User: The target is a GGDEF domain-containing protein from Anaeromicrobium sediminis, possibly just one domain of it.

Target sequence: MKKINDTYGHQVDDQVIIKISKLLTDICRETDYVGRYGGEEFLVVLTDNNEDGAKNFSERFRREVENLDFGLPTQVTVSGGVKTYENESAEEMIKLADGALYEAKERGRNCIISA

Starting minibinder, 63 residues: MTEEEKRELRREMLVFSLIRLGEYMEDKIDELRERYGEDSEEFEEAKEEVLREINLAAFSVEQ

Predicted complex (target, then binder):
Amino acid sequence: MKKINDTYGHQVDDQVIIKISKLLTDICRETDYVGRYGGEEFLVVLTDNNEDGAKNFSERFRREVENLDFGLPTQVTVSGGVKTYENESAEEMIKLADGALYEAKERGRNCIISA
Amino acid sequence: MTEEEKRELRREMLVFSLIRLGEYMEDKIDELRERYGEDSEEFEEAKEEVLREINLAAFSVEQ
Repeated sequence: MKKINDTYGHQVDDQVIIKISKLLTDICRETDYVGRYGGEEFLVVLTDNNEDGAKNFSERFRREVENLDFGLPTQVTVSGGVKTYENESAEEMIKLADGALYEAKERGRNCIISA
Repeated sequence: MTEEEKRELRREMLVFSLIRLGEYMEDKIDELRERYGEDSEEFEEAKEEVLREINLAAFSVEQ
């Protein structure tokens, strides 16, 4: 079954993902778009937000996850990559944001990197 | 899941996210076109300004 394969690919408890999904949708505006991807990864389109606003949103989300009590013995964090639209194709924007996310993980996780 | 399988799932979800972004941008451009006129200088300036207020954020959860 597809759920079993997704579970085997997960390094994060489903209850954690559920709480984080709710948190993310709660802090997003109605004009923002949230998509889940990769099981433990999210993609967010932030609208009516300049670069500083998007960084502030992402850092707020990071802090709220860091401080949220999941009732588990392990620490939960989020890493993020942010890209401001500057004439790139949508595909290139996604690649750049994903590259910044990868850099956040390489730098020790629990941080936000701007592309 | 293997690293290759994770990468492919990520690409599939990226395609979904591209569709959502495209829908948002199309709606905004249509609003600006109605407001300013399709070939006006005002429309082109407004379009560029709105596009610069779009940001994409990718997040990964760690435990």

What is the site like?

Model: The binder's C-terminal strand slots between two target strands, hydrogen bonding to the backbone around target F42 to L46 on one side and T77 to Y85 on the other. Its first helix lies across target Y33, Y37, A90 and I94. All structures and outcomes here are computational predictions, assessed at the interface rather than measured.

User: With that design as the template, what do the binder replacements E53->R and A57->V do?

Model: Binder E53, in the second helix, sits against target N49 and the similarly charged D48, while strand residue A57 pairs with the backbone of target V44. By the model, the mutant is about as likely to bind, so the template stays. R53 forms a salt bridge with target D48 and V57 reaches target V82, but these attractive contacts bring no evident gain.

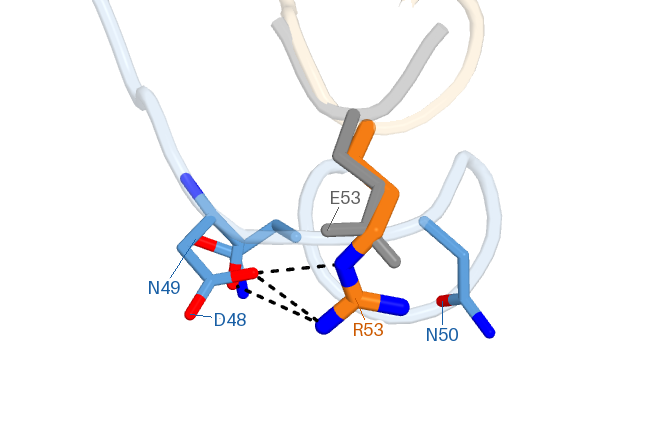
E53->R beside target D48, N49 and N50, with the old side chain gray, the new one orange and target residues blue. Throughout, dashed lines are the polar contacts of just the one model drawn; the description keeps to bonds found in a majority of the models.

User: What about A57->V with A58->M?

Model: Binder A57 offers only backbone pairing, and its neighbor A58 touches target A97 and L101. Predicted binding hardly changes, and neither replacement is kept. V57 meets target L46 and V82, and M58 reaches Y37 and D98 but leaves L101. Packing lost at binder L18 and L56 may offset the additions.

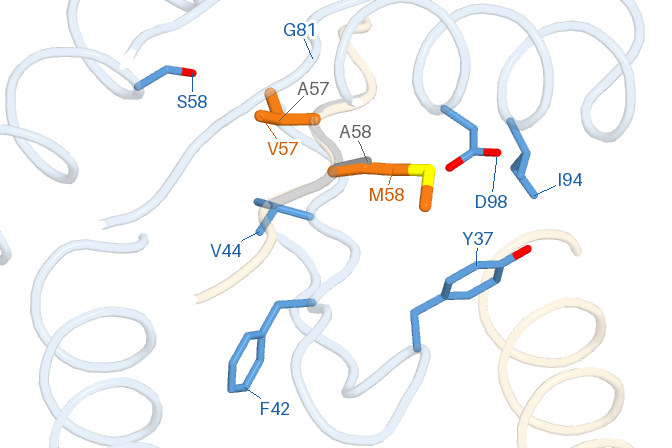
A58->M and A57->V among target Y37, V44, I94 and D98.

User: And L18->S with A57->V?

Model: Binder L18, in the first helix, rests on target A90, E91 and I94, while A57 pairs with target V44. The model finds binding neither more nor less likely, leaving the template in place. V57 again meets target V82, and S18 only grazes the leucine's partners, suggesting that this packing is dispensable.

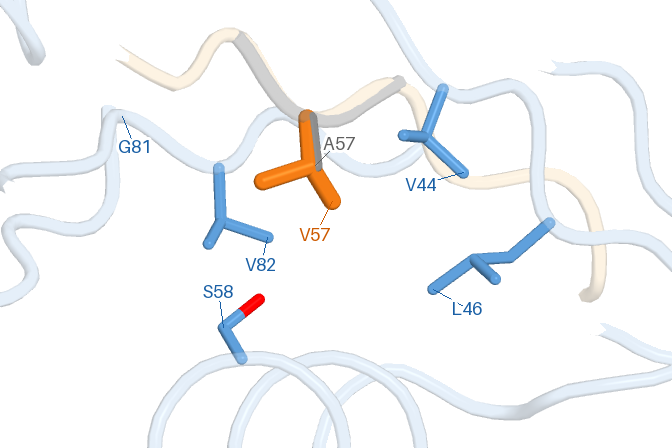
A57->V near target V44, L46 and V82.

User: How does a mutant with L14->F, E53->H and V61->N fare?

Model: Binder L14 touches target Y37 and I94, E53 adjoins D48 and N49, and strand residue V61 nestles among target V12, I17, I20 and F42. The mutant is less likely to bind, by the model, and is dropped. No reliable bound structure emerges. Placing polar asparagine in a hydrophobic pocket is a plausible cause, though the other replacements could contribute.

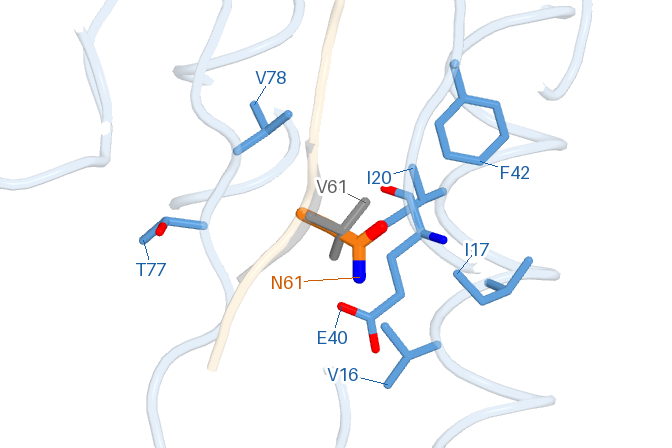
V61->N among target I17, I20 and F42.

User: What happens with E53->D, L56->R and A58->K?

Model: Binder E53 lies by target D48, strand residue L56 sits among target L43, V45, M93, I94 and A97, and A58 touches A97 and L101. This combination is predicted to weaken binding, so the template holds. The binder's placement is too uncertain to read contacts, but burying long, charged side chains in that greasy region is probably costly.

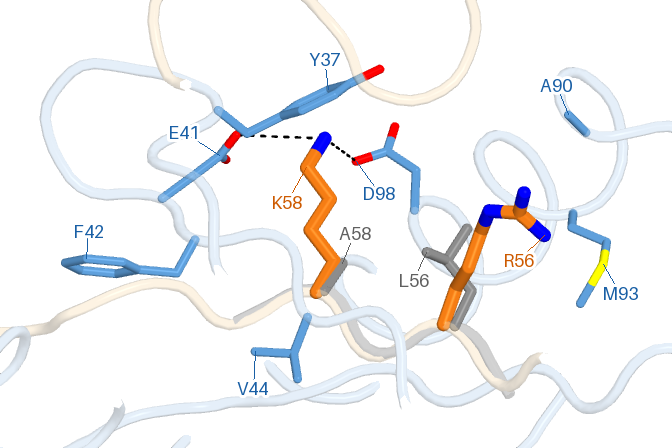
L56->R and A58->K with target Y37, A90, M93 and D98.

User: Suppose A58->M comes with F59->Y.

Model: Binder A58 contacts target A97 and L101, while F59, on the strand's opposite face, fits among target V44, F57, S58, F61 and G80. Modelled binding stays level, and the template is retained. M58 spreads over target Y37, I94, A97 and D98. Y59 hydrogen bonds to target S58 but loses F57, perhaps an even trade.

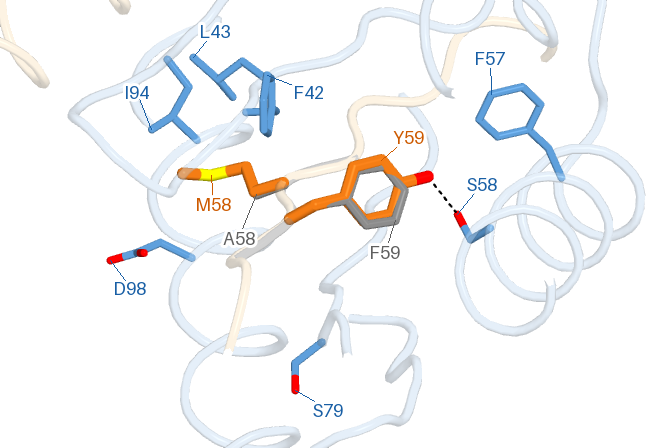
F59->Y and A58->M near target F57, S58, I94 and D98.

User: And L18->S, R52->N and F59->Y together?

Model: Binder L18 covers target A90, E91 and I94, R52 in the second helix merely brushes target N49, T84 and Y85, and F59 fills the pocket by target F61. The predicted chance of binding is much the same, so nothing carries forward. S18 and N52 make only glancing contact, and Y59 again bonds to target S58. That pocket seems to accept either ring.

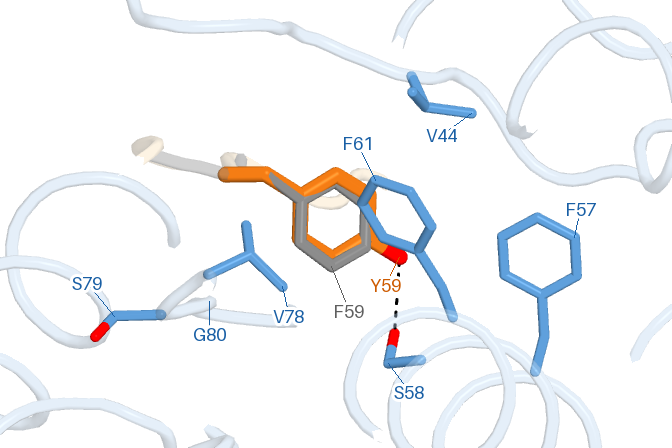
F59->Y among target V44, S58, F61 and V78.

User: What do E53->Y and N55->E do?

Model: Binder E53 pairs with target D48 and N49. Strand residue N55 touches target A54 and hydrogen bonds to T84 and the N49 backbone. Binding becomes less likely, by the model, and the mutant is set aside. It has no dependable placement. Glutamate's side chain cannot donate hydrogen bonds as an amide does, which may matter, although the tyrosine's effect is not separated.

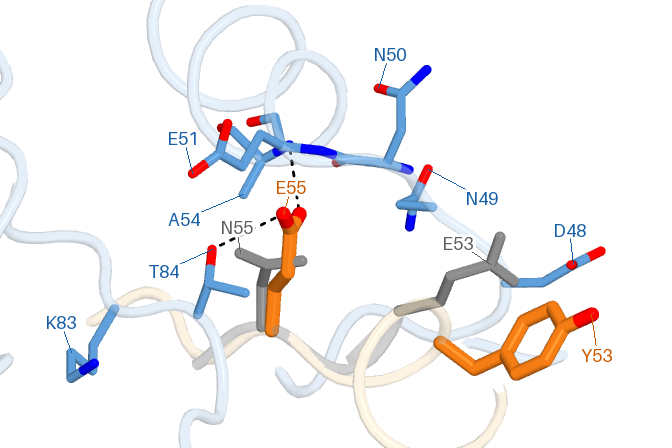
N55->E and E53->Y beside target D48, N49, A54 and T84.

User: How about R10->V, S17->N and E53->G?

Model: In the binder's first helix, R10 skims target Y37 and S17 skims L43, while E53 leans on target D48 and N49. No real change in binding is predicted, and the template stands. V10 settles against target R36 and Y37, N17 finds no lasting partner, and G53 preserves the backbone bonds. The glutamate side chain appears unnecessary here.

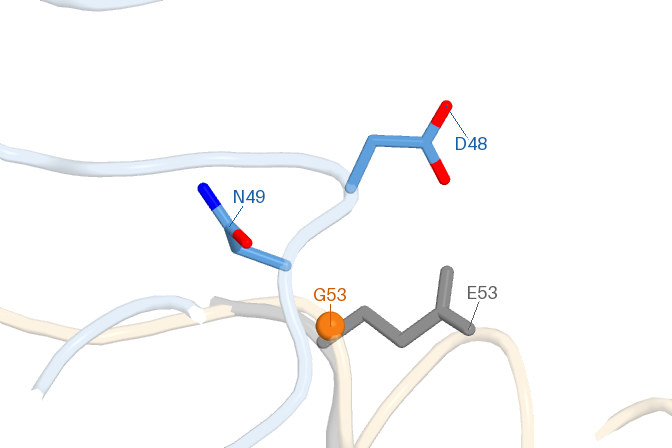
E53->G next to target D48 and N49.

User: And M1->V with N55->Q?

Model: Binder M1, at the chain's tip, has no stable target contact, whereas N55 bonds to target N49 and T84. This mutant is roughly as likely to bind, by the model, and is not adopted. V1 stays free, and Q55 retains those hydrogen bonds, probably because it is still an amide.

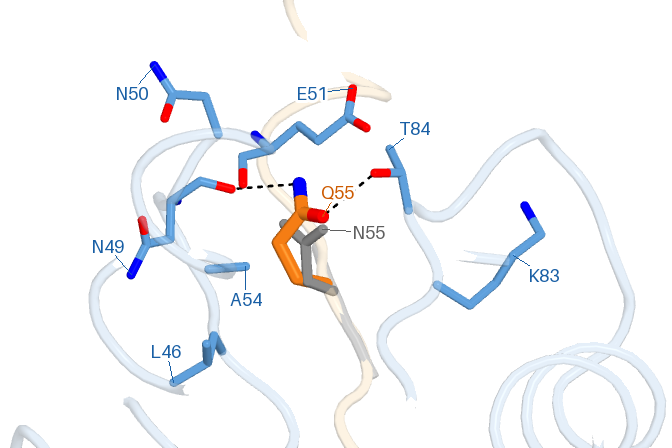
N55->Q among target L46, N49, A54 and T84.

User: What comes of L18->S with L56->G?

Model: Binder L18 lies on target A90, E91 and I94, and L56 fills the space among target L43, V45, M93, I94 and A97. The pair is predicted to strengthen binding greatly and becomes the template. S18 touches target E91, and G56 keeps only its backbone pairing with K83. Meanwhile binder L21 gains target M93 and I94, and binder L14 gains D98.

Removing bulk may let the first helix settle closer, with L21 taking over some of L56's partners. Earlier mutants containing S18 are neutral, which points toward the glycine or the combination, but G56 is never tested alone.

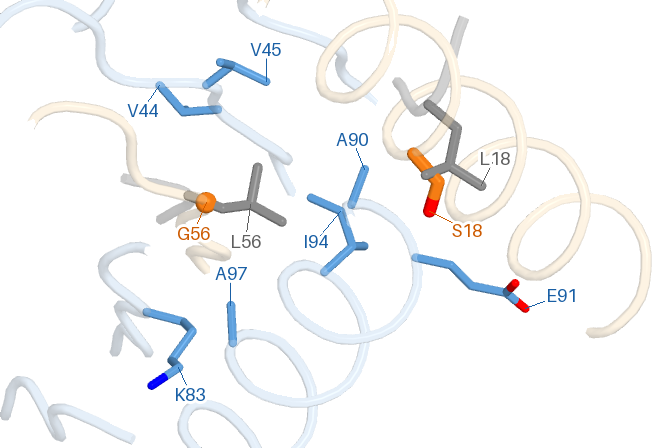
L56->G and L18->S with target V45, K83, E91 and I94.

User: On that template, what about R10->N and I54->N?

Model: Binder R10 now touches target Y37 and forms salt bridges with E41 and D98. I54, opening the binder's strand, pairs with the backbone of target Y85. By the model, this mutant is far less likely to bind, and it is discarded. No trustworthy complex is predicted. Losing the salt bridges could explain this, as could asparagine's weaker preference for strands.

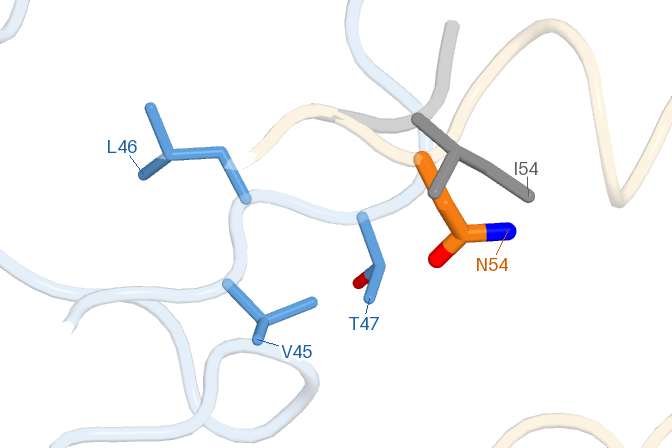
I54->N near target V45, L46 and T47.

User: What if E53->R accompanies A58->M?

Model: Binder E53 still faces the negative charge of target D48, and A58 touches target L101. Stronger binding is predicted, and both replacements enter the template. R53 turns repulsion into a salt bridge, while M58 lies against target I94, A97 and D98. Each appears in neutral mutants of the starting design, so context may matter: methionine perhaps uses room vacated by binder L56.

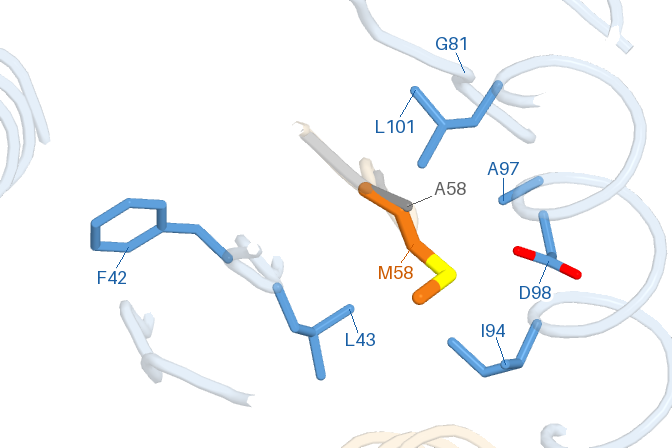
A58->M among target I94, A97, D98 and L101.

User: How do L9->M, Y24->F and F59->Y fare?

Model: In the binder's first helix, L9 has no regular partner, while Y24 rests on target Y33, V45 and T47 and bonds to the backbone of T31 and D32. Binder F59 occupies its pocket by target F57 and F61. The mutant is more likely to bind, by the model, and takes over as template.

M9 remains unengaged, F24 keeps the packing without the hydrogen bonds, and Y59 exchanges contact with target F57 for a bond to S58. That bond may help, but it also forms in earlier neutral mutants, so the contacts do not fully explain the gain.

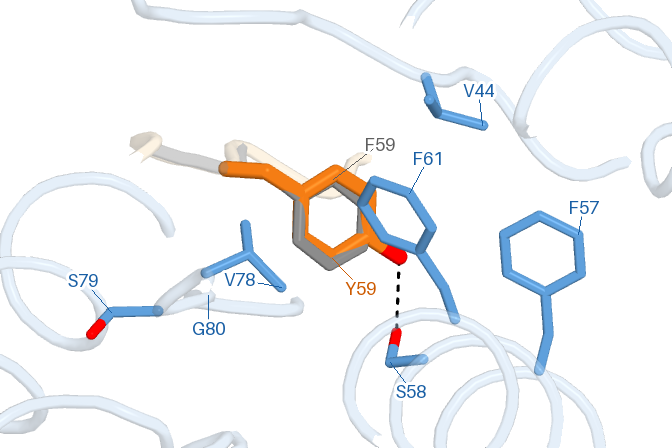
F59->Y beside target F57, S58, F61 and G80.

User: And F16->A with A57->V?

Model: Binder F16, in the first helix, touches target Y37, and A57 now touches target V82. These replacements are predicted to strengthen binding and join the template. A16 still contacts target Y37, and V57 adds L46. Valine suits strands and may fill the space better, though earlier mutants carrying it show no gain, so the altered template or A16 may matter.

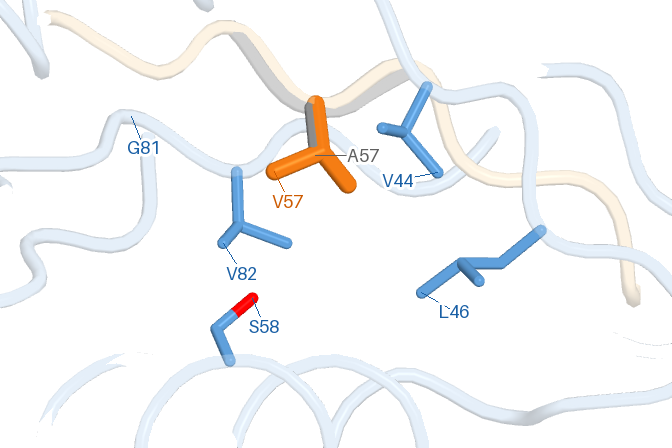
A57->V with target V44, L46 and V82.

User: What about L51->E with N55->E?

Model: Binder L51, in the second helix, leans on target Y85, and N55 bonds to target T84 and the N49 backbone. Weaker binding is predicted, so the template is unchanged. Binder E51 still touches Y85, and E55 bonds to target T84 but no longer to the N49 backbone. Losing the amide donor, or adding negative charge near target D48 and E51, may be responsible. Neither replacement is tested separately.

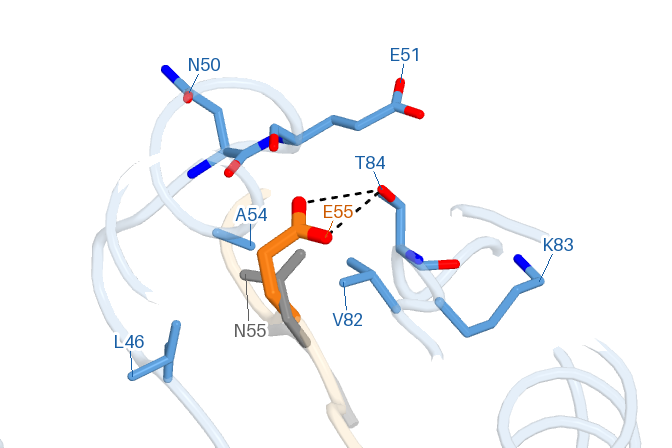
N55->E among target N50, E51, A54 and T84.

User: Which design is best overall, and what does this target want?

Model: The best carries L9->M, F16->A, L18->S, Y24->F, E53->R, L56->G, A57->V, A58->M and F59->Y. By the model, it is far more likely to bind than the start, and its interface is confidently predicted.

Final sequence: MTEEEKREMRREMLVASSIRLGEFMEDKIDELRERYGEDSEEFEEAKEEVLRRINGVMYSVEQ

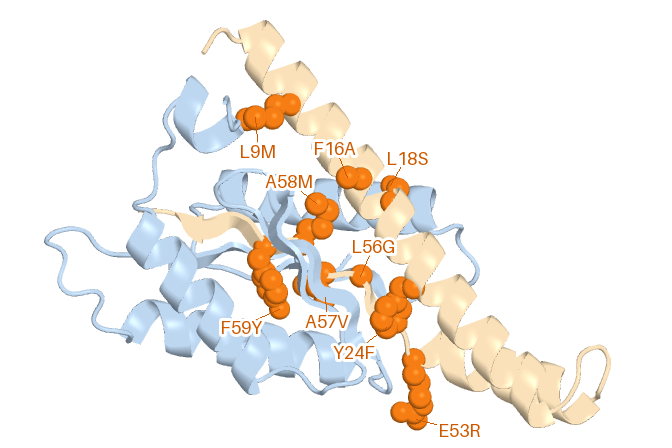
The whole final complex, with the target pale blue, the binder pale orange and side chains that differ from the start as orange spheres.

The predictions favor a binder whose backbone pairs with the target from position 53 through 62. Along that stretch they favor glycine at 56, together with serine at helix position 18, and an amide at 55 for target N49 and T84. Binder 59 suits an aromatic ring near target S58 and F61, and 61 a hydrophobic side chain for target I17, I20 and F42. In that setting, arginine at 53, valine at 57 and methionine at 58 belong to favored combinations. Binder S60, E62 and Q63 supply hydrogen bonds but are never varied.

On the first helix, the favored design places R10 by target E41 and D98, L21 against target M93 and I94, and an aromatic residue at 24 on target Y33. Judging from mutants with several replacements, the predictions disfavor positive charges at binder 56 and 58, glutamate at 55, asparagine at 61, and asparagines at 10 and 54 together.